How do you fit a small helical protein against a surface where greasy side chains sit right beside positive charges? That is the problem posed by this site on a bacterial riboflavin biosynthesis protein, where arginines and lysines mingle with serines and hydrophobic residues across helices and loops.

The target sequence: MRRRAFSPSVCLRSMPEKKYLVTIGTFDGVHLGHQKLIRWAMNRARALKMRSRVVFFVSPPRFFFRPSLKVPLLTTGPERRAFLHGLGVDRVEVLRFGSRWAEMPHERFFEDYVIKRWKAGGILVGKDFAFGKGRKGDLPYLQRETAARGMHLSVLPLVRVGGKKISSSGIRSLLAKGDAERAARMLGRPYALTGTAARGRGLGRKLGFPTANLRLPAEVLTPPGVFLVRVAGGPLRGPRDAVCNVGLRPTVNRRGRRLVVEVHVPGFSGDLYGARLKLEFIRRLRGERKFASLEALKRQIGRDIQAMRGRSA

The starting minibinder, 69 residues long: DLEERKVRVIIEVLARVDDKDIDGPEERLRYAERVYERAIERVGDEELVRELRAVKSEVLRLVVFFGFD

None of these binders has been made or tested, so every structure and binding effect is a prediction. Each candidate is built from, and compared with, the best design so far: the incumbent.

## Positions 14 and 66

The first candidate changes L to M at position 14 and F to P at position 66. In helix 1, L14 rests on target V71, while F66, in the binder's tail, grazes target R62, D128 and R135.

According to the structural model, the pair increases binding, and both substitutions carry forward. M14 keeps V71 and adds target F63, and P66 sits against D128. Wider hydrophobic contact, a stiffer tail or both may be responsible.

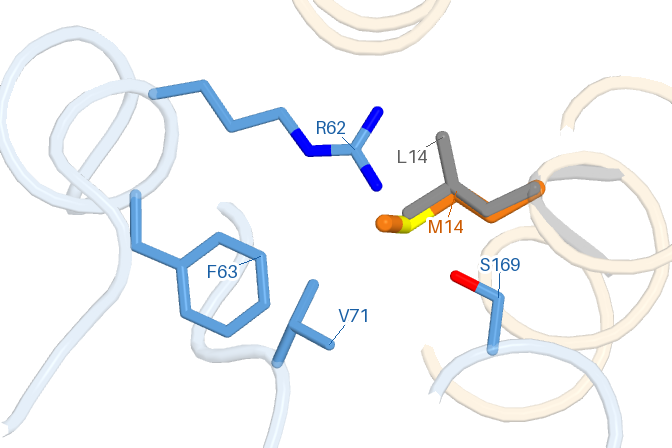
L to M at position 14, with the old side chain gray, the new one orange, and target R62, F63, V71 and S169 blue. Each close-up shows one of several predicted models, with close polar atoms joined by dashes; the discussion ignores those that don't recur across predictions.

## Positions 11 and 19

Next come I to M at position 11 and D to E at position 19, both in helix 1. I11 nestles against target P72, R172 and S173, and D19 hydrogen-bonds to target S167.

This binder should bind less avidly than the incumbent, which stays. M11 trades S173 for target V71, while E19 only brushes target K165. The longer acid may overshoot its serine partner.

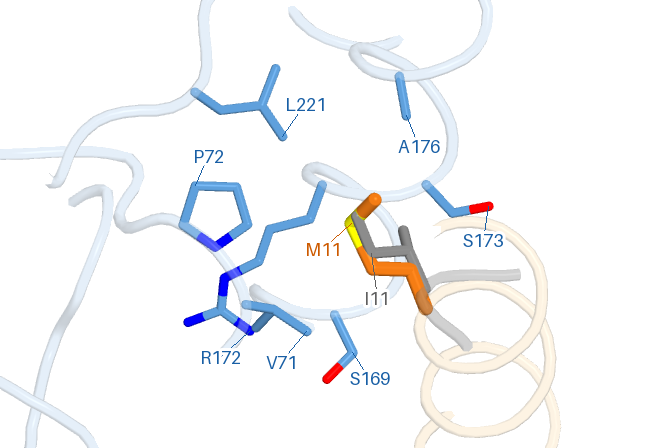
I to M at position 11, near target V71, P72, R172 and S173.

## Positions 11 and 67

This candidate has I to L at position 11 and G to P at position 67. I11 touches target P72, R172 and S173; G67, in the tail, has no lasting contact.

Predicted binding goes up, making this the incumbent. L11 keeps the same partners, P67 skims target P60 and R62, and the backbones of binder F65 and F68 gain hydrogen bonds to target R62 and T26, respectively. Proline may organize the tail, though leucine could also contribute.

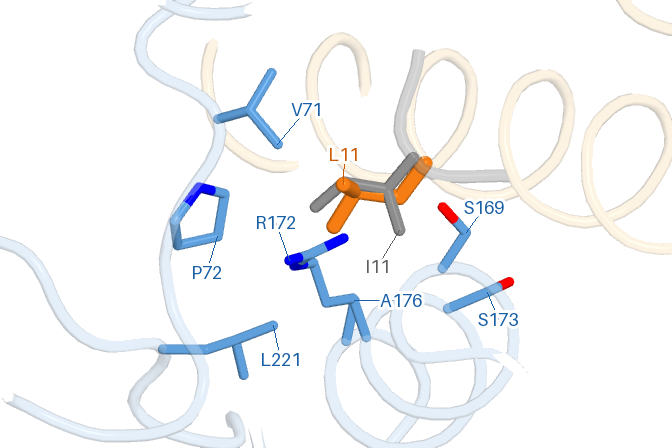
I to L at position 11, near target P72, R172 and S173.

## Positions 14 and 69

Here the substitutions are M to F at position 14 and D to L at position 69. M14 lies against target F63 and V71, and the terminal D69 shares a backbone hydrogen bond with target F27.

The computed result is much weaker binding, so neither is kept. L69 adds contacts, including target L37 and L156, but F14 leaves V71 for target R62, and binder F68 loses its bond to target T26. A ring may fit poorly at 14, or L69 may displace the tail.

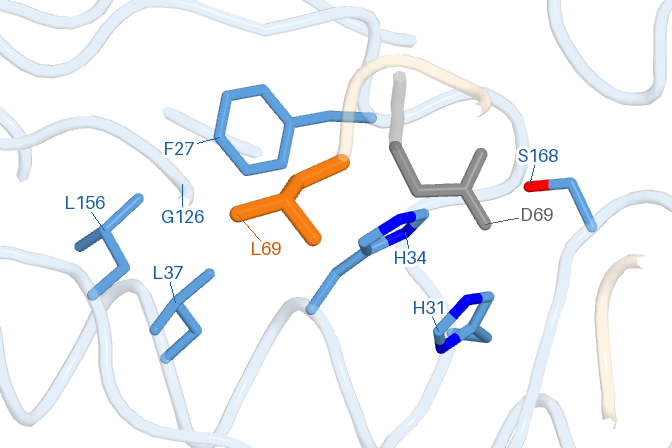
D to L at position 69, near target F27, L37, G126 and L156.

## Positions 8 and 65

Now take R to L at position 8 and F to N at position 65. In helix 1, R8 hydrogen-bonds to the backbone of target A176 and touches K177 beside it. In the tail, F65 leans on target R62 and bonds to it through the backbone.

With these substitutions, affinity is expected to hold roughly steady, and the incumbent stays. L8 touches A176 and N65 preserves the backbone bond, suggesting that neither original side chain is essential.

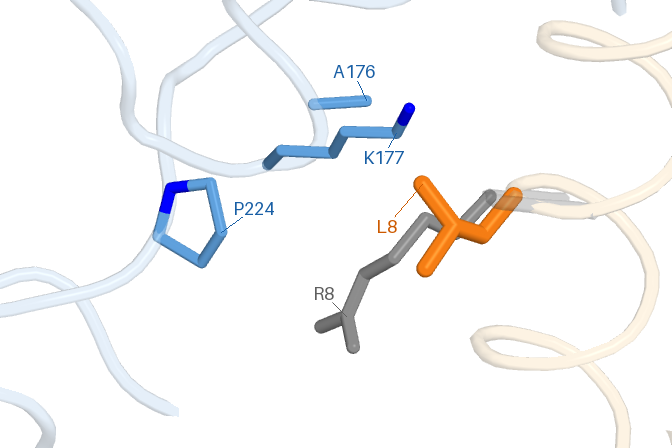
R to L at position 8, near target A176, K177 and P224.

## Positions 62 and 68

This candidate pairs L to Y at position 62 with F to M at position 68. In helix 3, L62 meets target R62, R66 and L69. F68 occupies a pocket formed by target G25, F57, P61 and F129.

In the model, the pair sharply decreases binding and is dropped. M68 retains the pocket contacts, whereas Y62 spreads onto target F63 and V71, and binder M14 loses F63. Tyrosine may be crowding its neighbor.

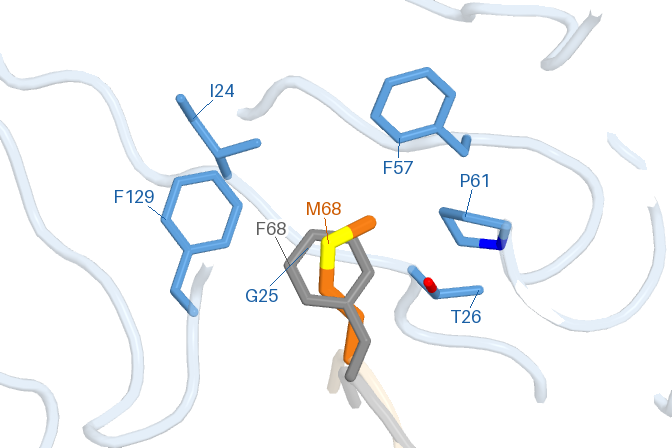
F to M at position 68, among target G25, F57, P61 and F129.

## Positions 18 and 58

The substitutions are D to L at position 18 and E to K at position 58. In helix 1, D18 forms a salt bridge with target R62 and hydrogen bonds with target S169 and K165. In helix 3, E58 touches target R66 and L69 and hydrogen-bonds to target S68.

This binder should bind far less avidly than the incumbent, which stays. The model cannot place it reliably, plausibly because two acids facing arginines are gone and a positive charge is added.

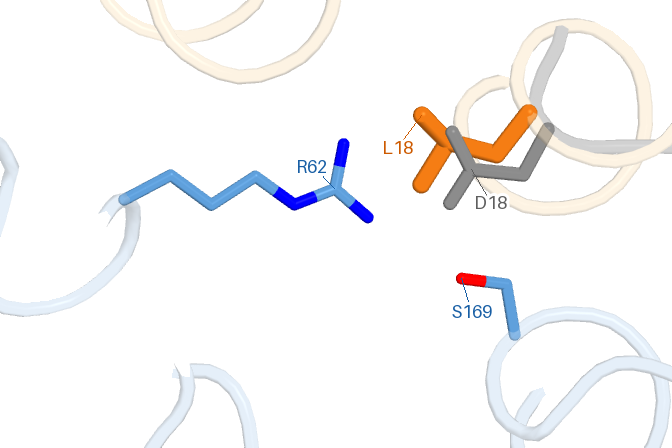
D to L at position 18, overlaid on the earlier design's pose, with target R62 and S169.

## Positions 61 and 68

Next are R to K at position 61 and F to M at position 68. In helix 3, R61 presses against the similarly charged target R66. F68 sits in the pocket, its backbone bonded to target T26.

Modelled binding goes up, and both substitutions carry forward. Each keeps its predecessor's contacts. Binder E58 exchanges its bond to target S68 for a salt bridge with R66, and binder D69 shifts its backbone bond from target F27 to T26. Lysine may leave room for that bridge, but its effect cannot be separated from methionine's.

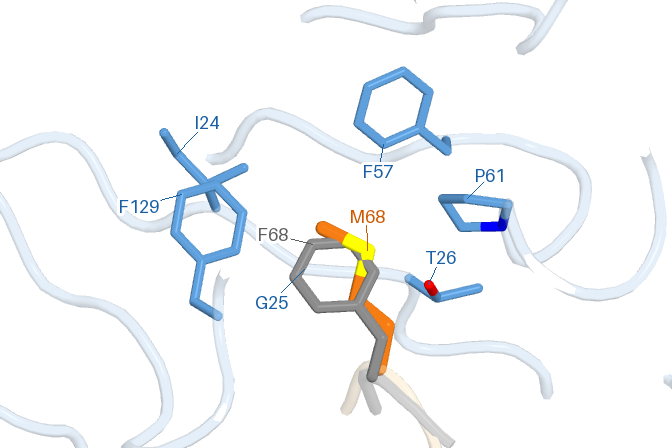
F to M at position 68, with target T26, F57, P61 and F129.

## Positions 19 and 28

This candidate carries D to N at position 19 and R to Q at position 28. D19 bonds to target S167, while R28, in helix 2, lies near the positive target R62.

The computation gives weaker binding, so the incumbent stays. N19 keeps its hydrogen bond and Q28 removes an apparent repulsion, so these contacts don't explain the result. A few others slip, including the backbone bond from binder F65 to target R62.

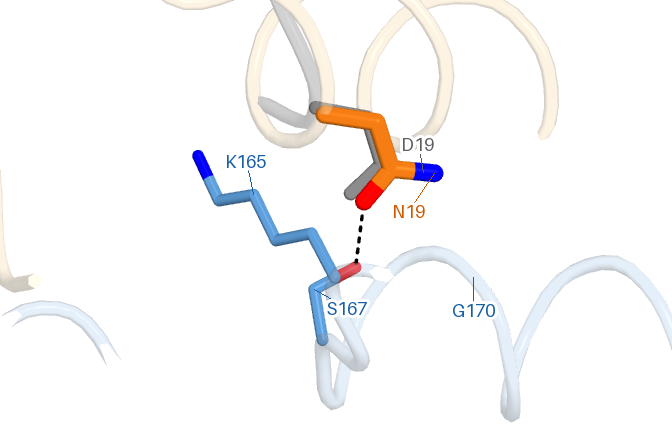
D to N at position 19, near target K165, S167 and G170.

## Positions 11 and 12

Two neighbors change: L to N at position 11 and E to D at position 12. L11 sits against target P72, R172 and S173, while E12 only skims target S173 and K177.

Should the binder carry both, its predicted affinity falls steeply, and neither is kept. No dependable binding arrangement emerges. The likeliest cause is a polar amide replacing a hydrophobic anchor.

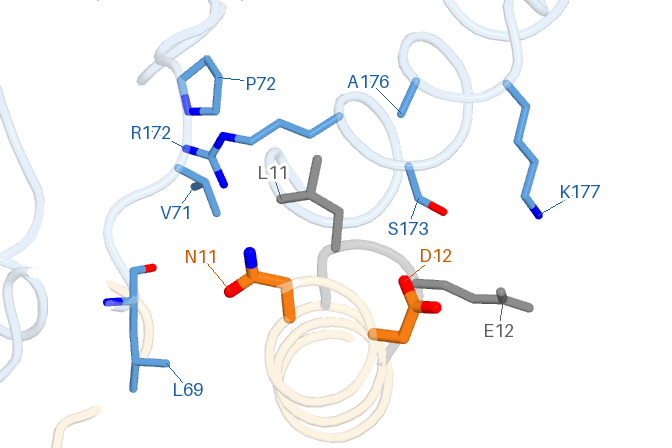
L to N at position 11 and E to D at position 12, near target P72, R172, S173 and K177.

## Positions 18 and 68

Here D to W at position 18 accompanies M to F at position 68. D18 engages target R62, K165 and S169, and M68 fills the pocket.

According to the model, this greatly decreases binding, and the incumbent stays. W18 keeps only the backbone bond to K165, and F68 shifts toward target I24, G126 and L156. Since phenylalanine fits the pocket in earlier incumbents, losing aspartate's polar network is the stronger suspect.

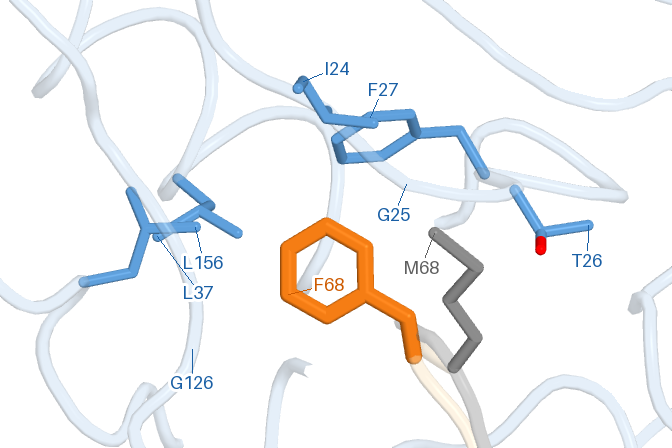
M to F at position 68, near target I24, G25, G126 and L156.

## Positions 14 and 67

This candidate has M to W at position 14 and P to D at position 67. M14 touches target F63 and V71, and P67 grazes target R62.

It should bind far less avidly than the incumbent and is set aside. D67 gains a salt bridge with target R172 and a hydrogen bond to target S169, but W14 loses F63, and binder M68 loses target G25 and F57. Tryptophan may be too bulky, or the new bonds may tug the tail out of place.

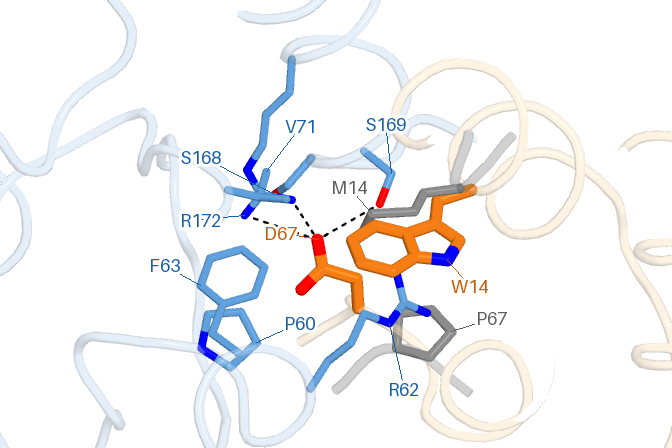
M to W at position 14 and P to D at position 67, with target R62, F63, V71, S169 and R172.

## Positions 28 and 61

Now come R to P at position 28 and K to F at position 61. R28 lies near target R62 and K61 against target R66, both like-charge pairings.

Predicted binding goes down sharply, leaving the incumbent in place. With the complex uncertain, contacts offer no explanation. Proline may disrupt helix 2, though phenylalanine could share the blame.

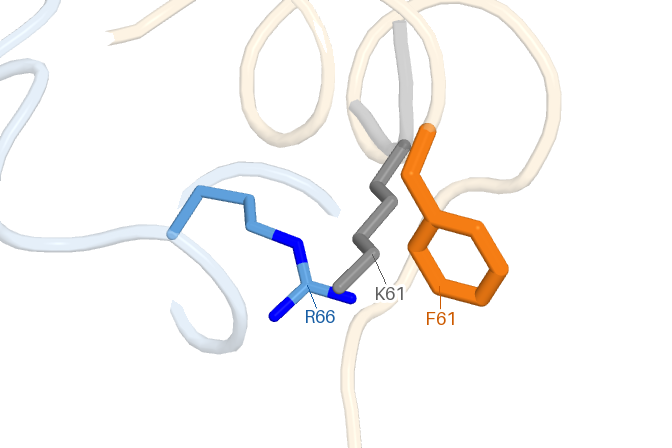
K to F at position 61, overlaid on the earlier design's pose, with target R66.

## Positions 11 and 65

The substitutions are L to D at position 11 and F to M at position 65. L11 contacts target P72, R172 and S173, and F65 lies against target R62 and R135.

Computed binding is much weaker, and neither is kept. The model finds no reliable placement. Because position 65 appears to tolerate asparagine, burying a charge at 11 is the likelier problem.

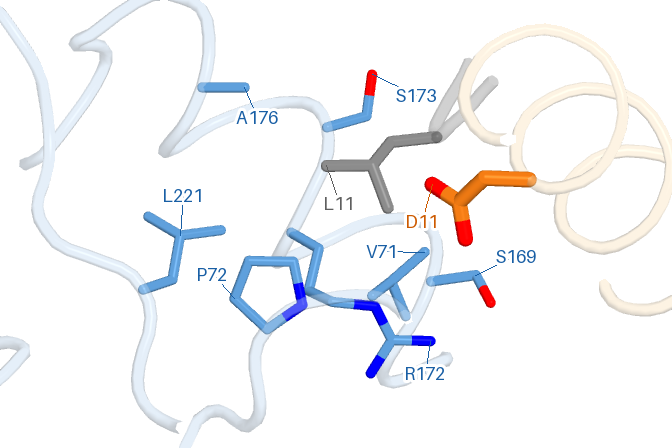
L to D at position 11, near target V71, P72, R172 and S173.

## What this target wants

The best design combines L11, M14, K61, P66, P67 and M68. It is predicted to bind far better than the start, with a confidently modelled interface.

Its sequence: DLEERKVRVILEVMARVDDKDIDGPEERLRYAERVYERAIERVGDEELVRELRAVKSEVLKLVVFPPMD

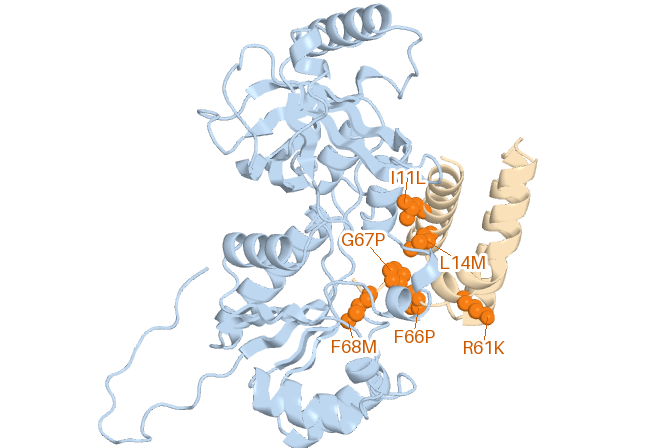
The final complex, with the target pale blue, the binder pale orange, and side chains that differ from the start as orange spheres.

The substitutions come in pairs, so lessons about single positions are inferences. The predictions favor medium-sized hydrophobic side chains at the center: binder L11 against target P72 and R172, M14 against target F63 and V71, and L62 against target R66 and L69. Around them, they favor acids: binder D18 for target R62 and S169, D19 for target S167, and E58 for target R66, with lysine nearby at binder position 61. In the tail, they favor prolines at 66 and 67, methionine or phenylalanine in the pocket at 68, and backbone hydrogen bonds to target T26.

Binder positions 8 and 65 look more forgiving. The predictions disfavor designs with polar residues at 11, aromatic rings at 14 or 62, hydrophobic replacements for D18, or proline at 28 in helix 2.